Substitutions in a minibinder designed against MobI(A/C)

A tryptophan on a helix, flanked by lysine and arginine side chains and lying near an exposed strand edge, marks the site examined here. The target was the conjugative transfer protein MobI(A/C) from Alkalimarinus alittae, or possibly one domain of it. Every structure described, and every gain, loss or lack of change in binding, was estimated by computation rather than measured.

Target sequence: MKTNIDNILNVLAEESRQLEIVADSIADEFWGANKEHRSETNKWDRGSIGVRVRRLNRWLHVCWFKNKFYKREGVIKVFSEDLPRNKEVMRYRIGTLPSPTGWEKKAFTEAERQFESIRKAQVKLKEIDALMMSYLKDVKDFAGEKEMARVAKSIKEKNAAWAKTEIVPIRDTVKE

Starting binder, 68 residues: MDDDEVDRVEFDFDDGDKMSIHKEGGRFIVEIDDPDDDEPRRIVVELPDPDAKLTFNLAIDLLNKYFR

Predicted complex (target, then binder):
Amino acid sequence: MKTNIDNILNVLAEESRQLEIVADSIADEFWGANKEHRSETNKWDRGSIGVRVRRLNRWLHVCWFKNKFYKREGVIKVFSEDLPRNKEVMRYRIGTLPSPTGWEKKAFTEAERQFESIRKAQVKLKEIDALMMSYLKDVKDFAGEKEMARVAKSIKEKNAAWAKTEIVPIRDTVKE
Amino acid sequence: MDDDEVDRVEFDFDDGDKMSIHKEGGRFIVEIDDPDDDEPRRIVVELPDPDAKLTFNLAIDLLNKYFR
């Protein structure tokens, strides 16, 4: 029997991809503001804060960082240091920003309000994914070792496409 | 804005990701090195102006476009 769990995991992946698209759009707005202010006469008003949307181990990470710039013999080196965030809260504090300009404070606040919602939504997707994996463990005695091996292979192949994940069909269908 | 021409711009991130940009023969070469990949990516960028200078502002624009 075709597994409904495979379909559920695919829908979760698509939802996660939609979160990434939205996060990228928000980050692009911040970088647009950055671009507009790079021509400020006072170099201290140009700003040094950046934001990056990344997918690490299947999950979306939205991180703020501080740039340090060095120039030597026609080469510019930029070191981007991540700013700290308590993992138990879904929002960076504005006080974490080192010496932000007025435009950085404003752009950060608007972006971070939206990123908070995205991080909260991703937590829910993580919880659903964990429940699906727990469900697979609970039904393995019904599906037998061959079916569990088939599902594990399918999940490994999908994880290579995403960098992770998996599931098993429900037993309503078979009597031995 | 100090948008002087440079030979190269290099970005190092805390997670080990790196990006660099330099100019070769009227084209910009963007190299992206992700520690999770075995080989770095190399992107050749042609701009409408073949005389365009490599500057920090241009590098940020390329970063935003190619390095998410």

In the starting model, the binder's first strand and its adjoining loops paired with the target backbone from Gly74 to Ser80. The binder's helix lay against target Trp31, Lys35 and Arg38, and aspartates just beyond the first strand met target Arg52 and Arg54. Each variant was made from, and compared with, the best design up to that point, called the working design.

1. The predicted change in binding for N64V was a large increase. Position 64 lay in the binder's helix, and both asparagine and valine packed against target Trp31. A small hydrophobic side chain probably suited the indole ring better than an amide, which is costly to strip of water. Binder Asp15 lost its packing against target Arg54, but the variant still became the working design.

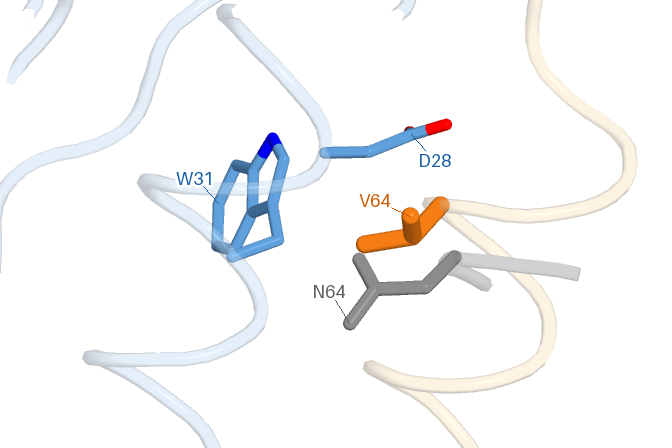
N64V near target Asp28 and Trp31, with the old side chain in gray, the new one in orange and target residues in blue. Dashes in these pictures mark polar contacts in a single prediction; the discussion ignores those that don't recur across predictions.

2. E10I/I60W gave a worse predicted binder. In the first strand, Ile10 kept the glutamate's backbone hydrogen bonds to target Ile76 and Val78 and its packing on Lys77. In the helix, Trp60 added target Phe69 to the isoleucine's contacts with Trp31 and Arg38, but the binder shifted on the target. The tryptophan may have been too bulky, or the acid beside Lys77 may have been missed. Neither substitution was kept.

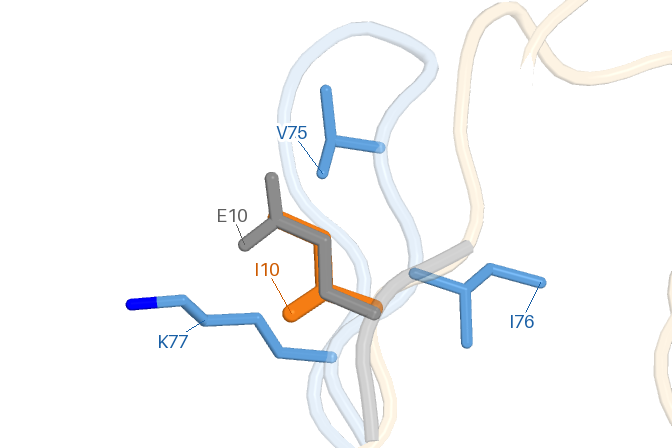
E10I beside target Val75, Ile76 and Lys77.

3. For predicted binding to the target, D12G/E39L was harmful. Gly12 preserved the strand's backbone hydrogen bonds to target Val78 and Ser80 but lost the aspartate's packing on Phe79. Binder position 39, in a loop, had no lasting contact with either side chain. Glycine, which offers little surface and tends to destabilize strands, was the likelier cause, although it was not tested alone. The pair was discarded.

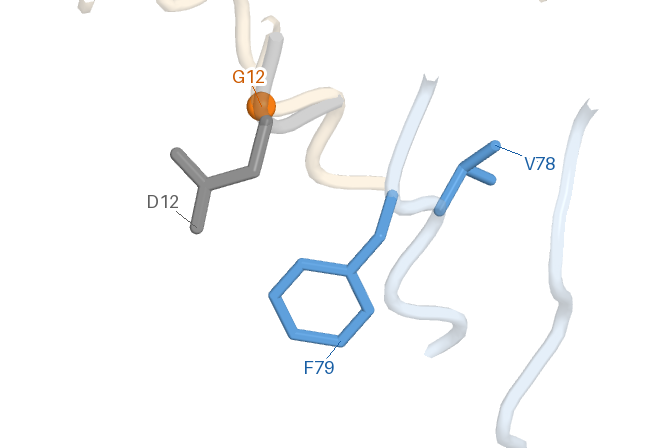
D12G beside target Val78 and Phe79.

4. The computed effect of D2Y on binding was negligible. In the binder's N-terminal loop, Asp2 had only grazed target Arg46, whereas the tyrosine lay against Arg38, Arg46 and Phe69. Binder Phe56 also gained contact with target Val78, while binder Val6 left target Gly74. The added contacts brought no clear benefit, and the working design was unchanged.

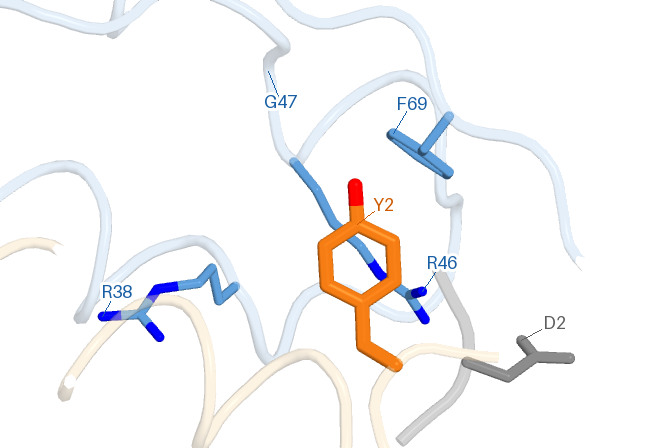
D2Y with target Arg38, Arg46, Gly47 and Phe69.

5. D37L produced no appreciable change in modelled binding. Neither aspartate nor leucine at this binder loop position engaged the target consistently, so the extra hydrophobic surface presumably had nothing to cover. Binder Val6 again lost its contact with target Gly74, and the substitution was not retained.

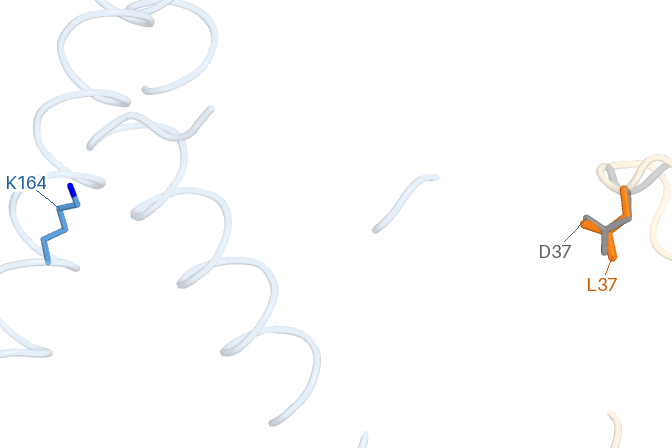
D37L shown with target Lys164.

6. For binding to the target, D4A/R42V was predicted to be inconsequential. Position 4, in the N-terminal loop, only brushed target Lys71 as either aspartate or alanine. Position 42, in the binder's fourth strand, stayed out of regular contact. Removing these peripheral charges left the interface essentially as it was, and neither substitution was adopted.

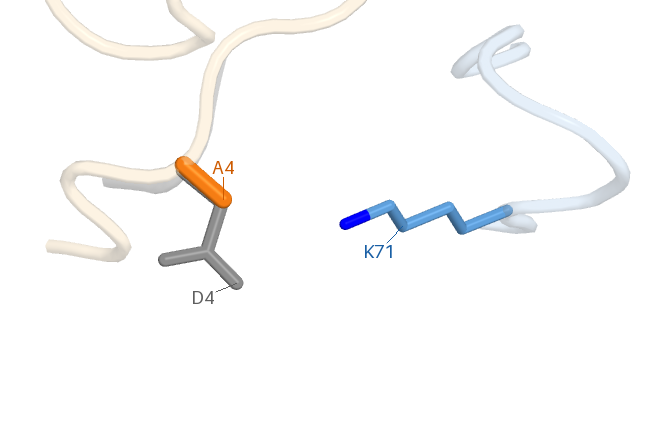
D4A near target Lys71.

7. The estimated change in binding for I43H/I60E was close to none. Position 43, in the fourth strand, made no persistent target contact before or after. Glu60 still packed on target Trp31 and Arg38 and added salt bridges to Arg38 and Arg46. Binder Phe56 gained packing on target Arg46 and Val78, and binder Asn57 a hydrogen bond to Arg46. The cost of burying a carboxylate beside Trp31 may have cancelled these gains, or His43 may have affected the fold. The working design stood.

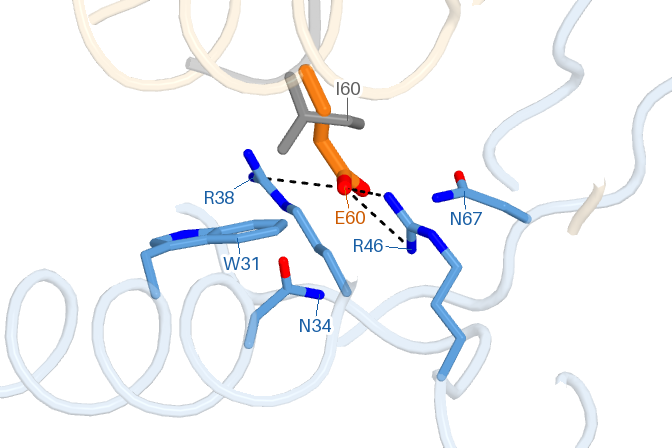
I60E among target Trp31, Asn34, Arg38, Arg46 and Asn67.

8. D12F/I60M gave a better predicted binder. Phe12 maintained the strand pairing and packed on target Lys77 as well as Phe79, where the aspartate had reached only Phe79. Met60 touched target Trp31 and Arg38, as the isoleucine had. An aromatic ring plausibly covered the neighbouring ring and the lysine's aliphatic stem well, and flexible methionine may have fitted more easily, but their contributions were not separated. Although binder Asn57 lost a backbone hydrogen bond with target Arg38, both substitutions entered the working design.

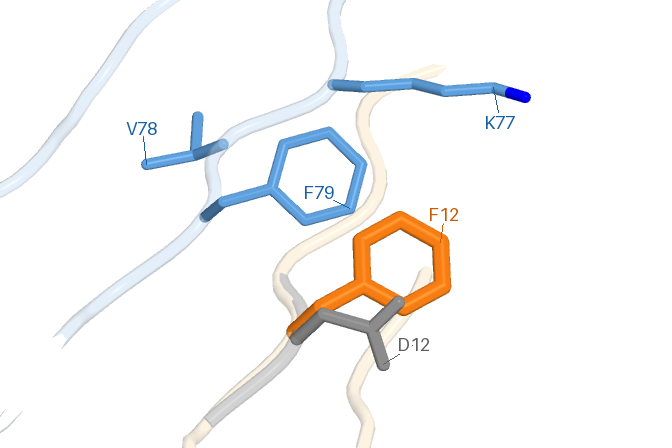
D12F beside target Lys77, Val78 and Phe79.

9. For modelled binding, L63F was neutral. Leu63 in the binder's helix had made no regular target contact, whereas phenylalanine reached target Trp31 and Phe65. Meanwhile, binder Asp17 and Phe67 stopped packing on target Arg52, and binder Asn57 on target Arg38. The larger ring appeared to trade existing contacts for new ones, and it was not carried forward.

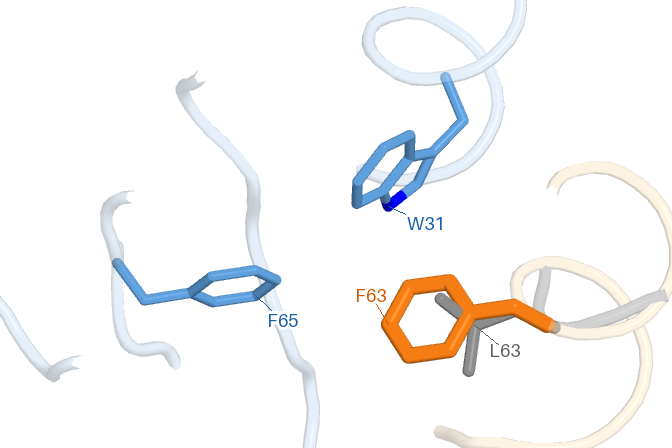
L63F with target Trp31 and Phe65.

10. The predicted change in binding for F12L/N57Q was a decrease. Leu12 held the backbone pairing and the contact with target Phe79 but no longer reached Lys77. In the helix, Gln57 only skimmed target Arg38 and Ser39, whereas the asparagine had packed on Arg38. Either loss could have been responsible, and a new salt bridge from binder Asp2 to target Lys71 did not compensate. Phe12 and Asn57 were retained.

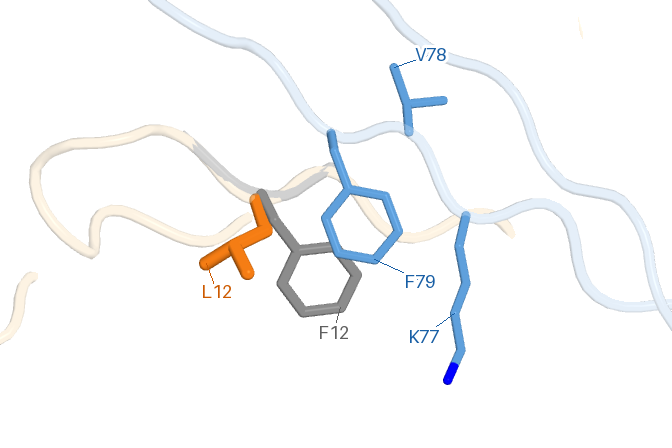
F12L beside target Lys77, Val78 and Phe79.

11. D14S/D17S left computed binding about the same. Ser14, in the loop after the first strand, kept the backbone hydrogen bond to target Ser80 and also hydrogen bonded to Asp82. It lost the packing on target Glu81 but removed a negative charge from beside Asp82. Ser17, in the second strand, gave up the aspartate's salt bridge and packing with target Arg52. Relief of repulsion may have balanced these losses. The pair was set aside.

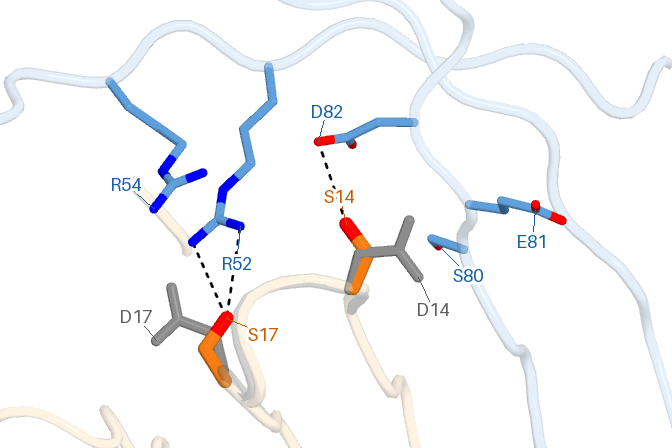
D14S/D17S with target Arg52, Arg54, Ser80, Glu81 and Asp82.

12. For binding to the target, D14K was predicted to be detrimental. Despite the acidic target residues nearby, the lysine formed no salt bridge and kept only the backbone hydrogen bond to Ser80. The packing on target Glu81 and the hydrogen bond to the Asp82 backbone disappeared, and binder Phe13 and Asp17 stopped packing on target Arg52. Together with the serine variant, this suggested that a short hydrogen-bonding side chain mattered more here than complementary charge. Asp14 stayed.

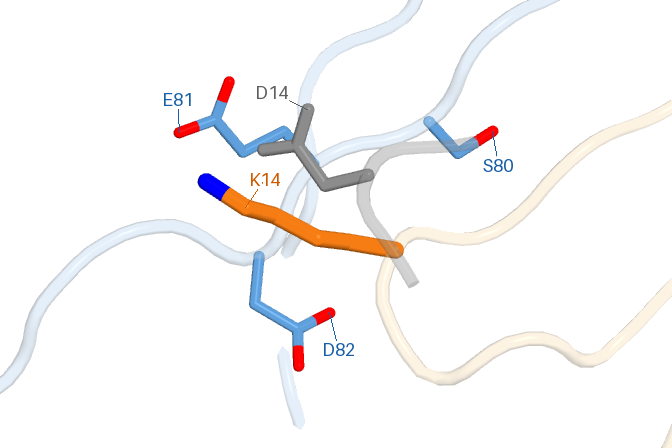
D14K beside target Ser80, Glu81 and Asp82.

13. The modelled change in binding for D61A was a large decrease. From the binder's helix, Asp61 had packed on target Lys35 and formed salt bridges with Lys35 and Arg38. Alanine made no lasting contact. Since nothing else changed at the interface, the result pointed to this carboxylate as an anchor on the basic face of the target helix, and it was preserved.

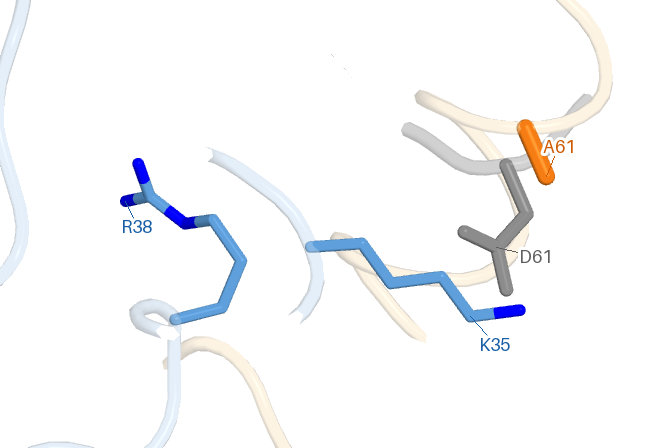
D61A opposite target Lys35 and Arg38.

14. F67E gave a much worse predicted binder. Near the binder's C terminus, Phe67 had packed on target Arg52, and the glutamate formed a salt bridge with it instead. However, binder Asp15 lost its own salt bridge to Arg52, Asp17 lost its packing there, and Phe13 came away from target Phe65. The ring probably supported this whole cluster, whereas another acid competed for an arginine that already had partners. The variant was rejected.

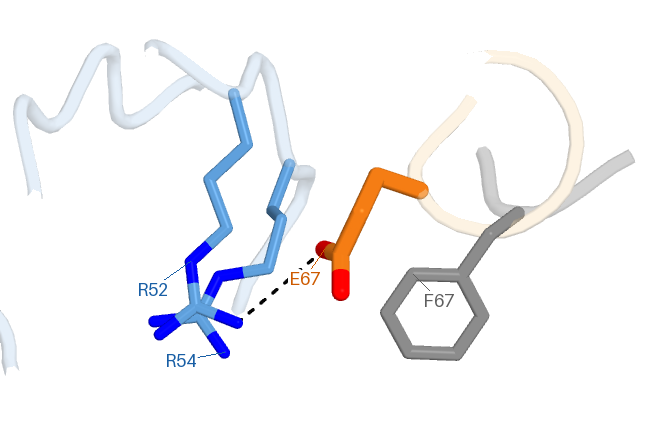
F67E with target Arg52 and Arg54.

15. For predicted binding to the target, D2Y/F56L was beneficial. Asp2, which in the current working design formed a salt bridge with target Arg46, gave way to a tyrosine packed on Arg38 and Arg46. Leu56 in the helix kept the phenylalanine's contacts with target Phe69 and Ile76. Binder Asp4 gained a salt bridge to target Lys71, binder Val6 returned to target Gly74, and binder Asn57 exchanged packing on target Arg38 for a backbone hydrogen bond. D2Y alone had been neutral in an earlier background, so the smaller leucine may have helped the N-terminal loop settle, but F56L was never tested alone. Both substitutions were kept.

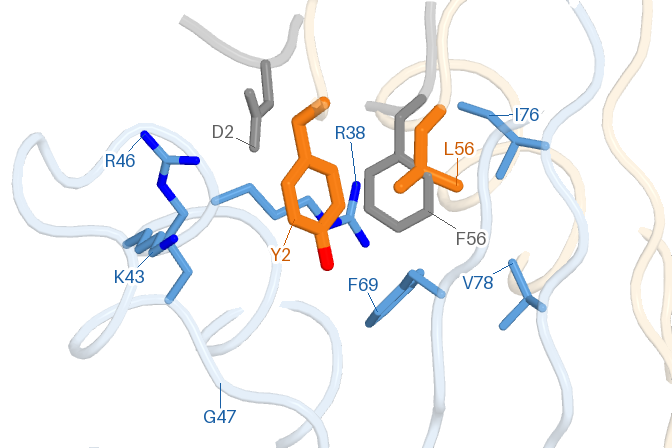
D2Y/F56L with target Arg38, Lys43, Arg46, Gly47, Phe69, Ile76 and Val78.

The best design overall carried D2Y/D12F/F56L/I60M/N64V. It was predicted to bind far better than the starting design, and its interface was modelled with confidence.

Final binder: MYDDEVDRVEFFFDDGDKMSIHKEGGRFIVEIDDPDDDEPRRIVVELPDPDAKLTLNLAMDLLVKYFR

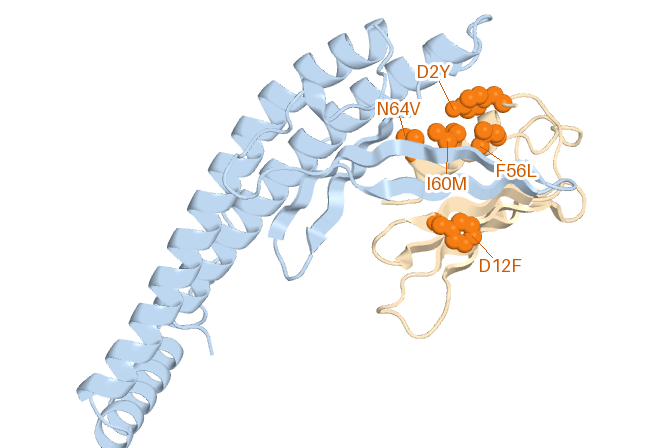
The final complex, with the target in pale blue, the binder in pale orange and the side chains that differ from the start as orange spheres.

The predictions favored a binder that paired its backbone with target Gly74, Ile76, Val78 and Ser80 and set an aromatic ring at position 12 over target Lys77 and Phe79. Along the binder's helix, they favored a small hydrophobic residue at position 64 against target Trp31 and an acid at position 61 facing target Lys35 and Arg38. Methionine at 60, leucine at 56 and tyrosine at 2 belonged to improved variants, though only in combinations. Target Arg52 was best served by the ring of binder Phe67 alongside the existing aspartates, and binder position 14 by a short polar side chain.

The predictions argued against removing the acid at 61, replacing the ring at 67 with an acid, or placing lysine at 14. Less certainly, they disfavored glycine or leucine at 12 and tryptophan at 60. Substitutions away from the interface showed no computed benefit, and extra contacts or salt bridges did not help when they displaced existing ones.